The starting design was a nanobody that sat against a largely helical patch of HssR, a heme response regulator from Bacillota. Every structure and change in binding described here was predicted by computation rather than observed in an experiment.

Target sequence: MILTYKEFSLLACLMENAGRAFTREQLLETVWGYDYEGGTRTVDVHVQTLRTKLGESGRFIETVRGVGYRFGE

Starting nanobody: QVQLQESGGGLVQPGGSLRLSCAASGFTSSIASMRWYRQAPGEEREFVAFILARVSVANYADSVKGRFTISRDNGKNTLYLQMNSLKPEDTAVYFCVAKAAGSPPSWGQGTQVTVSS

Predicted starting complex, target first:
Amino acid sequence: MILTYKEFSLLACLMENAGRAFTREQLLETVWGYDYEGGTRTVDVHVQTLRTKLGESGRFIETVRGVGYRFGE
Amino acid sequence: QVQLQESGGGLVQPGGSLRLSCAASGFTSSIASMRWYRQAPGEEREFVAFILARVSVANYADSVKGRFTISRDNGKNTLYLQMNSLKPEDTAVYFCVAKAAGSPPSWGQGTQVTVSS
């Protein structure tokens, strides 16, 4: 399976901080940077793609209602 | 305490292959990621390869893509770097790095790889 650099970076951020919930804004800033002009929907699209590419392991990327996303322990 | 022990380095001719191993111990929580870095004499440490544990997804420096393969043994917390088509510019000390979730990364002491005619 092949991930783009941004998909890999997003997954790494979540996994290296497993259990921590990130807001979409925090993920956008961390992975895409302060100067990225796209919106937070970019994060949602990448999470959707990651869940699909990871198959069964995609279940570990959890939506935290009212907050954003985390990697489950 | 956390320990990383690299092995498998040595002298090899250009075009040859080596397999590096890194045994990890002492981690109190699951390892989230592991990496290889290398450092040639007089140079800064350089990223080589990065693997995310449990999902076995990897990323590589452009200079090694297609020649090196990072992998890990899920049962033993052992990281590998298969190095093929070695070139003199691959000569360096190779370091294993591992990170448990929420913790700073831990570094091994390094293993020497020398590619020379």

With residues numbered sequentially along each chain, the binder's CDR2 covered a hydrophobic surface around the target's Phe8, Leu11, Ala12 and Met15. Beside it, CDR1 and CDR3 converged on the target's Glu16.

## Round 1: Ser33 and Ala58

The binder received arginine in place of Ser33, which had hydrogen-bonded to the target's Glu16, and leucine in place of Ala58, which had grazed Phe8. This variant was predicted to bind far less avidly than the parent sequence.

No reliable pose emerged. Arginine might seem a natural partner for glutamate, but it may have been too long for serine's spot. The leucine could also have been responsible.

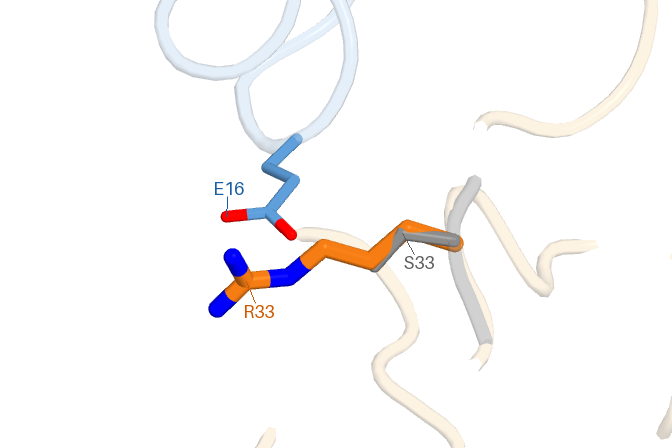
Arginine in place of Ser33 near the target's Glu16, overlaid on the parent's pose, with the old side chain gray, the new one orange and the target blue. These views use one predicted model apiece and draw its polar contacts as dashes; the description keeps to bonds found in a majority of the models.

## Round 2: Arg35 and Arg54

Next came isoleucine in place of Arg35, a salt-bridge partner of the target's Glu16, and glutamine in place of Arg54, which had rested on the target's Phe60. Introducing them was expected to lower binding sharply.

The complex could not be modelled with confidence. Isoleucine cannot hydrogen-bond to a carboxylate through its side chain, and glutamine lacks arginine's reach and charge, so either loss might have mattered.

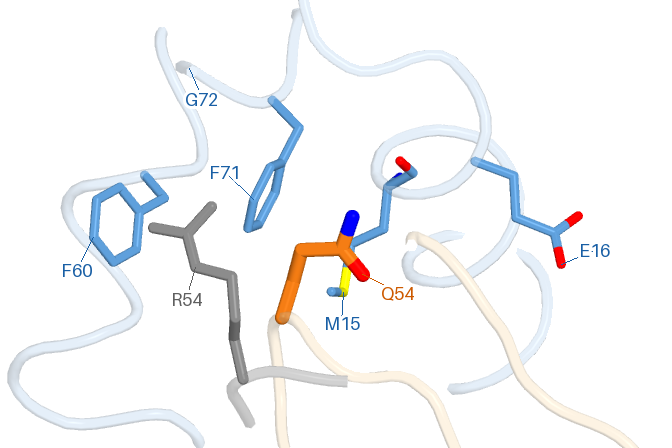
Glutamine in place of Arg54, overlaid on the parent's pose near the target's Met15, Phe60, Phe71 and Gly72.

## Round 3: Arg35 and Phe50

This round put tyrosine in place of Arg35, the partner of the target's Glu16, and valine in place of Phe50, which had lain against the target's Phe8 and Ala12. The predicted effect on affinity was beneficial, and the variant became the parent sequence.

Tyr35 hydrogen-bonded to Glu16, while Val50 kept only the Phe8 contact. Elsewhere, the binder's Lys99 gained a salt bridge to Glu16, and Arg54 a hydrogen bond to the backbone of the target's Gly72. The glutamate thus still had a charged partner, and the smaller valine may have let the surfaces settle together, though neither swap was tested alone.

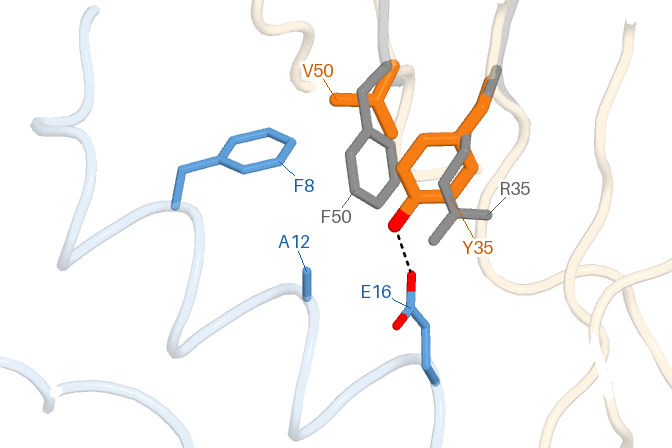
Valine in place of Phe50 and tyrosine in place of Arg35, with the target's Phe8, Ala12 and Glu16.

## Round 4: Lys99 and Gly102

CDR3 took arginine in place of Lys99 and threonine in place of Gly102. The lysine had packed and paired with the target's Glu16, and the glycine had made a backbone-to-backbone hydrogen bond with it. Applied to this binder, the swaps were predicted to be detrimental.

Arg99 kept the salt bridge but lost the packing, and Thr102 only brushed Glu16. Threonine may have resisted a backbone shape that came easily to glycine, and preserving the charge at 99 was not enough.

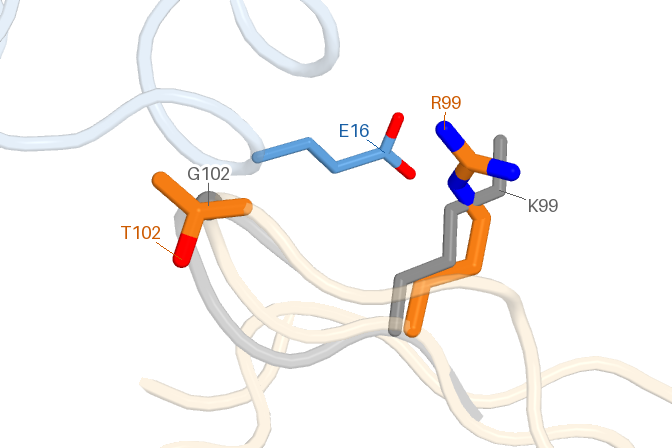
Arginine in place of Lys99 and threonine in place of Gly102, beside the target's Glu16.

## Round 5: Leu52 and Ala101

The swaps were valine in place of Leu52, which had nestled among the target's Phe8, Leu11, Ala12 and Met15, and threonine in place of Ala101, which had skimmed Met15, Glu16 and Ala18. The result was modelled as a much looser binder than the parent sequence.

Its placement on the target was uncertain. Valine is one carbon shorter than leucine and may have failed to fill the hydrophobic patch, although threonine's share was unknown.

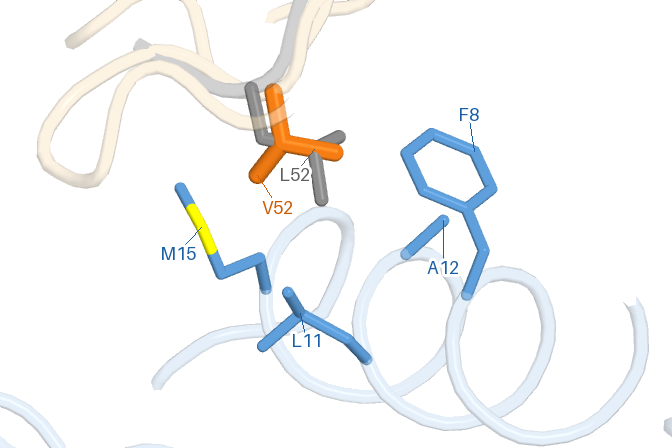
Valine in place of Leu52, facing the target's Phe8, Leu11, Ala12 and Met15.

## Round 6: Val50 and Arg54

Here the binder had phenylalanine in place of Val50, a neighbor of the target's Phe8, and lysine in place of Arg54. The arginine had leaned on the target's Phe71 and hydrogen-bonded to the backbone of Gly72 and Glu73. The variant was expected to bind far less avidly than the parent sequence.

No convincing pose was found. Lysine keeps the charge but lacks the flat guanidinium group that can donate hydrogen bonds in several directions. Phenylalanine had been accommodated in the starting design, but might have fitted less well alongside Tyr35.

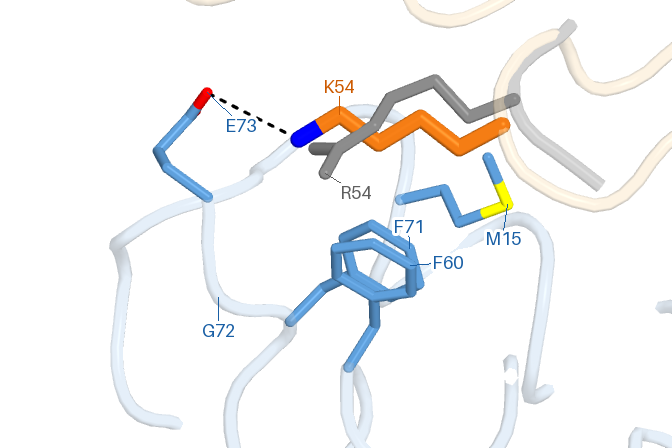
Lysine in place of Arg54, near the target's Phe71, Gly72 and Glu73.

## Round 7: Tyr35 and Ala101

This variant carried tryptophan in place of Tyr35, a hydrogen-bond donor to the target's Glu16, and arginine in place of Ala101, which had lightly touched Met15, Glu16 and Ala18. Introducing the pair was predicted to cut binding substantially.

Arg101 packed against the target's Ala18 and hydrogen-bonded to its backbone, but Trp35 scarcely reached Glu16. The binder's Ser33 and Gly102 lost their hydrogen bonds to that glutamate too. The added bulk probably disrupted the Glu16 network, costing more than the new contact returned.

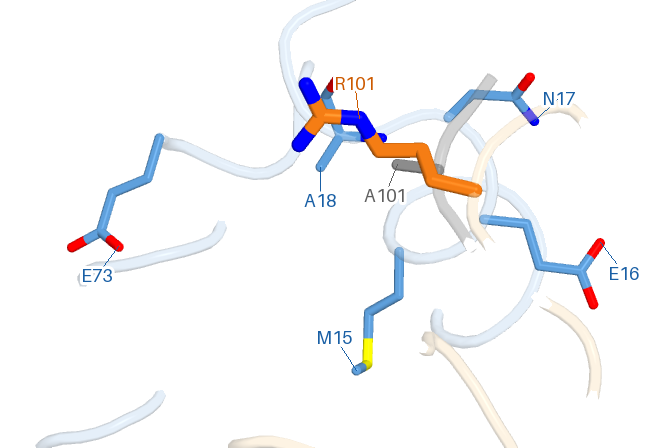
Arginine in place of Ala101, with the target's Met15, Glu16, Asn17 and Ala18.

## Round 8: Val55 and Val57

CDR2 received glutamate in place of Val55, which had touched the target's Met15 and Leu54, and phenylalanine in place of Val57, which had touched Met1, Leu3 and Phe8. The computed effect on affinity was strongly detrimental.

The binder no longer had a well-defined position. Burying a charge against hydrophobic side chains is costly, and the aromatic ring may have been too large for its space.

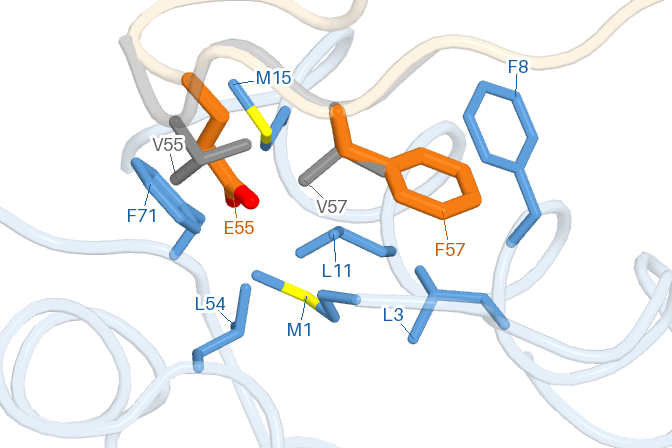
Phenylalanine in place of Val57 and glutamate in place of Val55, overlaid on the parent's pose near the target's Met1, Leu3, Phe8, Met15 and Leu54.

## Round 9: Val57 and Ala101

The binder took isoleucine in place of Val57, which had sat against the target's Met1, Leu3 and Phe8, and proline in place of Ala101, at the fringe of Met15, Glu16 and Ala18. Together they were predicted to benefit binding, and both entered the parent sequence.

Ile57 kept the same partners, while Pro101 packed against the target's Glu16, Asn17 and Ala18. The binder's Lys99 salt bridge and Gly102 backbone hydrogen bond disappeared. Fuller packing, perhaps with a stiffer CDR3, apparently outweighed those losses.

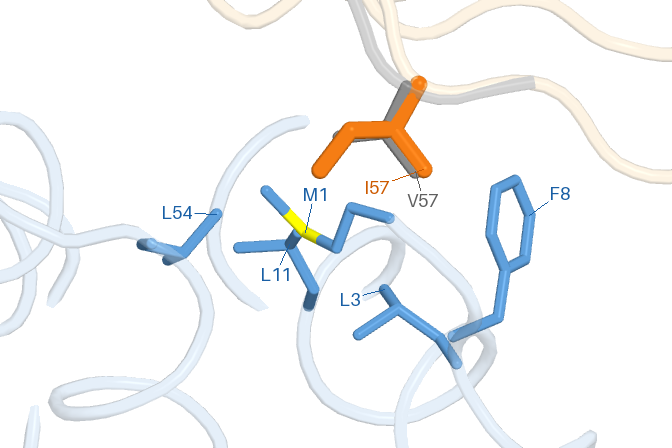
Isoleucine in place of Val57, near the target's Met1, Leu3 and Phe8.

## Round 10: Leu52 and Asn59

This round tried histidine in place of Leu52, at the center of the target's hydrophobic patch, and valine in place of Asn59, which had rested against the target's Phe8. The modelled result was a far looser binder than the parent sequence.

The prediction gave no trustworthy pose. A flat, polar histidine was plausibly a poor substitute for leucine, though valine's effect could not be separated.

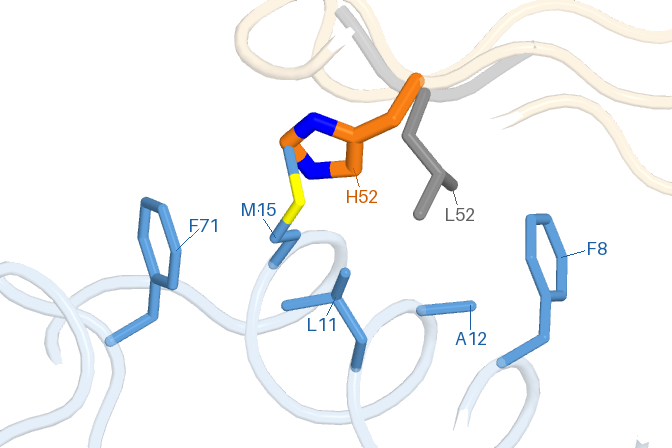
Histidine in place of Leu52, overlaid on the parent's pose by the target's Phe8, Leu11, Ala12 and Met15.

## Round 11: Ser33 and Leu52

The swaps were isoleucine in place of Ser33, hydrogen-bonded to the target's Glu16, and isoleucine in place of Leu52, seated between Phe8 and Met15. This binder was predicted to bind much less avidly than the parent sequence.

Again the pose was unresolved. Position 33 lost its hydroxyl, while at 52 the side chain branched closer to the backbone, which may have spoiled the fit despite an equal size.

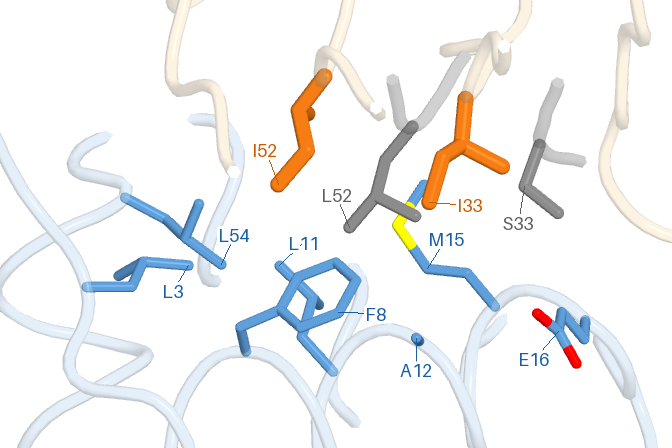
Isoleucine in place of both Leu52 and Ser33, with the target's Phe8, Leu11, Ala12, Met15 and Glu16.

## Round 12: Val50 and Arg54

The current parent sequence received phenylalanine in place of Val50, still against the target's Phe8, and lysine in place of Arg54, now only grazing Met15, Phe60 and residues 71 to 73 of the target. Introducing them was expected to reduce binding greatly.

As in round 6, no dependable complex formed in the model. Arg54's faint contacts did little to explain that, leaving crowding at position 50 as one possibility.

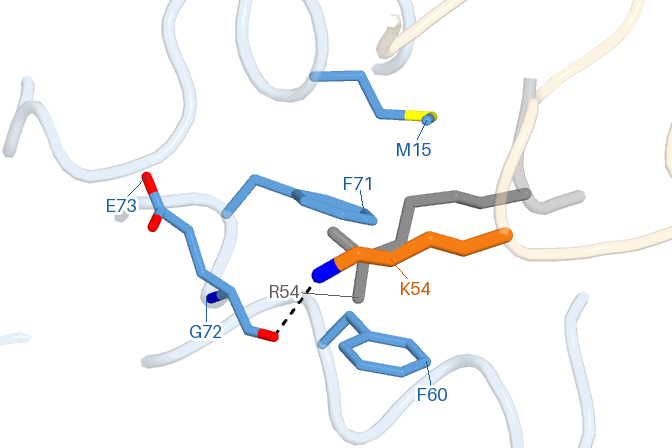
Lysine in place of Arg54, near the target's Met15, Phe60, Phe71, Gly72 and Glu73.

## Round 13: Leu52

The only swap was asparagine in place of Leu52, which had contacted the target's Phe8, Leu11, Ala12 and Met15. Its predicted effect on affinity was severely detrimental.

The binder could not be placed confidently, and this time one residue was accountable. Asparagine resembles leucine in outline but ends in a polar amide, suggesting that shape alone could not satisfy this greasy surface.

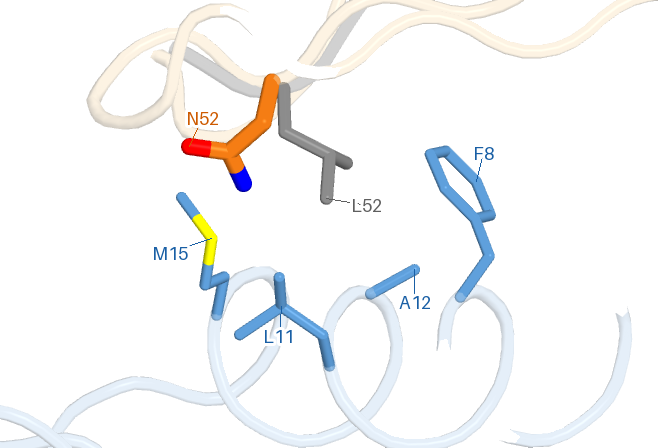
Asparagine in place of Leu52, overlaid on the parent's pose against the target's Phe8, Leu11, Ala12 and Met15.

## Round 14: Tyr35 and Pro101

Two starting residues returned: arginine in place of Tyr35, the hydrogen-bond partner of the target's Glu16, and alanine in place of Pro101, which had covered Glu16, Asn17 and Ala18. The pair was predicted to be detrimental to binding.

Arg35 regained its salt bridge and Gly102 its backbone hydrogen bond, both with Glu16, but Ala101 packed only against Ala18. Tyrosine, proline or both apparently offered more than the restored bonds did.

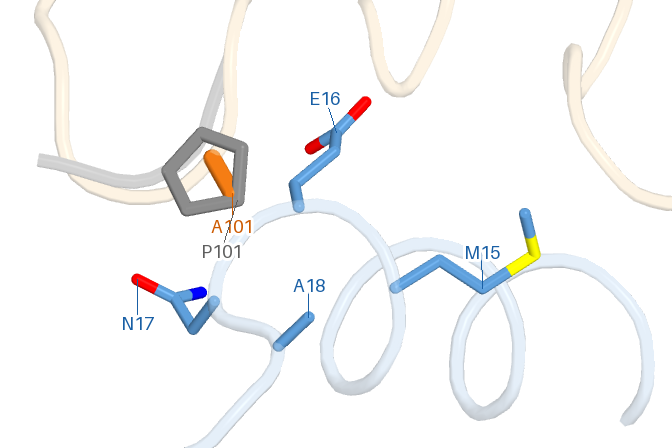
Alanine in place of Pro101, beside the target's Met15, Glu16, Asn17 and Ala18.

## Round 15: Leu52 and Asn59

The binder carried lysine in place of Leu52, from the middle of the hydrophobic contact, and leucine in place of Asn59, next to the target's Phe8. It was computed to be a much looser binder than the parent sequence.

No credible pose resulted. Lysine would have brought a charge into a nonpolar site, a likely cost whatever the new leucine contributed.

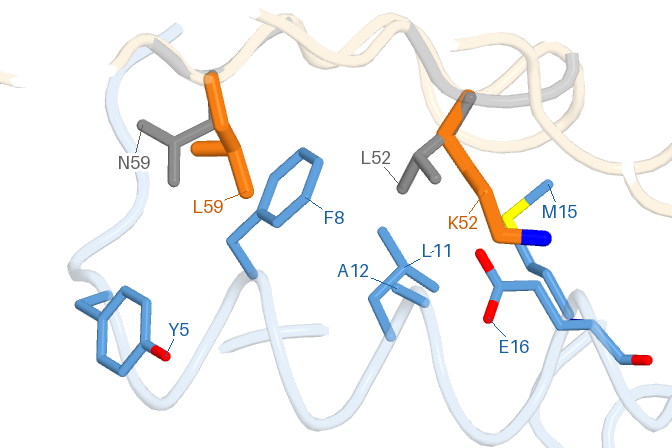
Lysine in place of Leu52 and leucine in place of Asn59, overlaid on the parent's pose near the target's Tyr5, Phe8, Leu11, Ala12 and Met15.

## Round 16: Ala53

This round put isoleucine in place of Ala53, which had made only glancing contact with the target's Met15. The variant was predicted to bind more avidly than the parent sequence, and the swap was kept.

Ile53 was just as marginal to Met15, so the contacts did not explain the gain. It may have steadied the CDR2 loop.

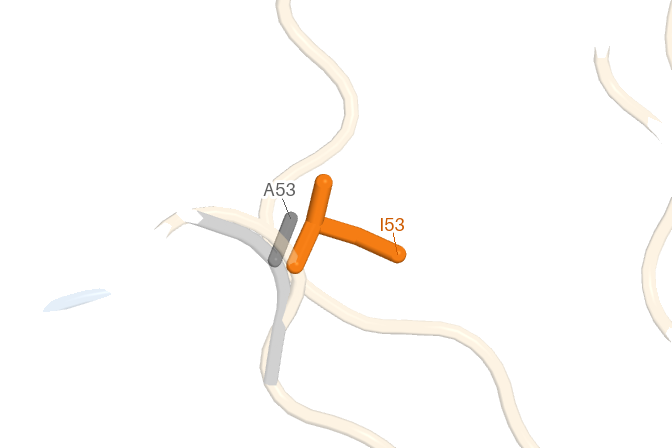
Isoleucine in place of Ala53, with no target residue close enough to be drawn.

## The resulting design

The round 16 variant was the best overall, with a confidently modelled interface and far better predicted binding than the start. It carried Tyr35, Val50, Ile53, Ile57 and Pro101.

Final nanobody: QVQLQESGGGLVQPGGSLRLSCAASGFTSSIASMYWYRQAPGEEREFVAVILIRVSIANYADSVKGRFTISRDNGKNTLYLQMNSLKPEDTAVYFCVAKAPGSPPSWGQGTQVTVSS

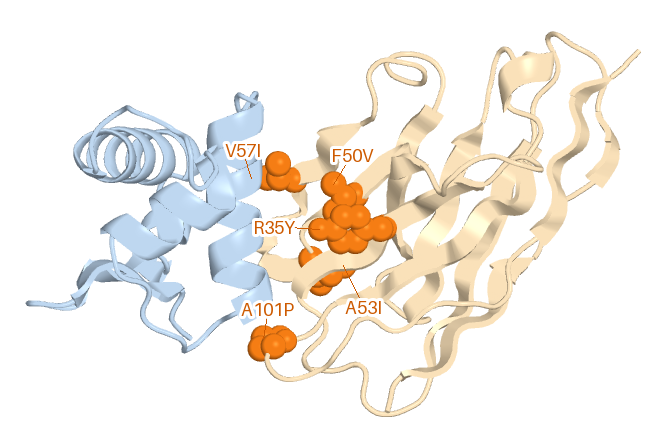
The whole final complex, with the target pale blue, the binder pale orange and the side chains that differ from the start as orange spheres.

## What this target wants

The predictions favored aliphatic side chains over the target's hydrophobic patch. The binder's Leu52 was central, and every variant replacing it fared far worse, although only asparagine was tested alone. Around it, Val50 and Asn59 met the target's Phe8, Val55 met Met15, and Ile57 met Met1, Leu3 and Phe8. Isoleucine was preferred to alanine at 53.

At the target's Glu16, the predictions favored hydrogen bonds from the binder's Ser33 and Tyr35, with close packing from Lys99 and Pro101, and did not require a salt bridge. The binder's Arg54, which ended against the target's Phe71 and paired with Glu73, looked worth keeping.

The changes to avoid, mostly inferred from paired swaps, were polar, charged or differently branched residues at 52, a charge at 55, aromatic rings at 50 or 57, and bulky replacements that disturb the hydrogen bonds to Glu16.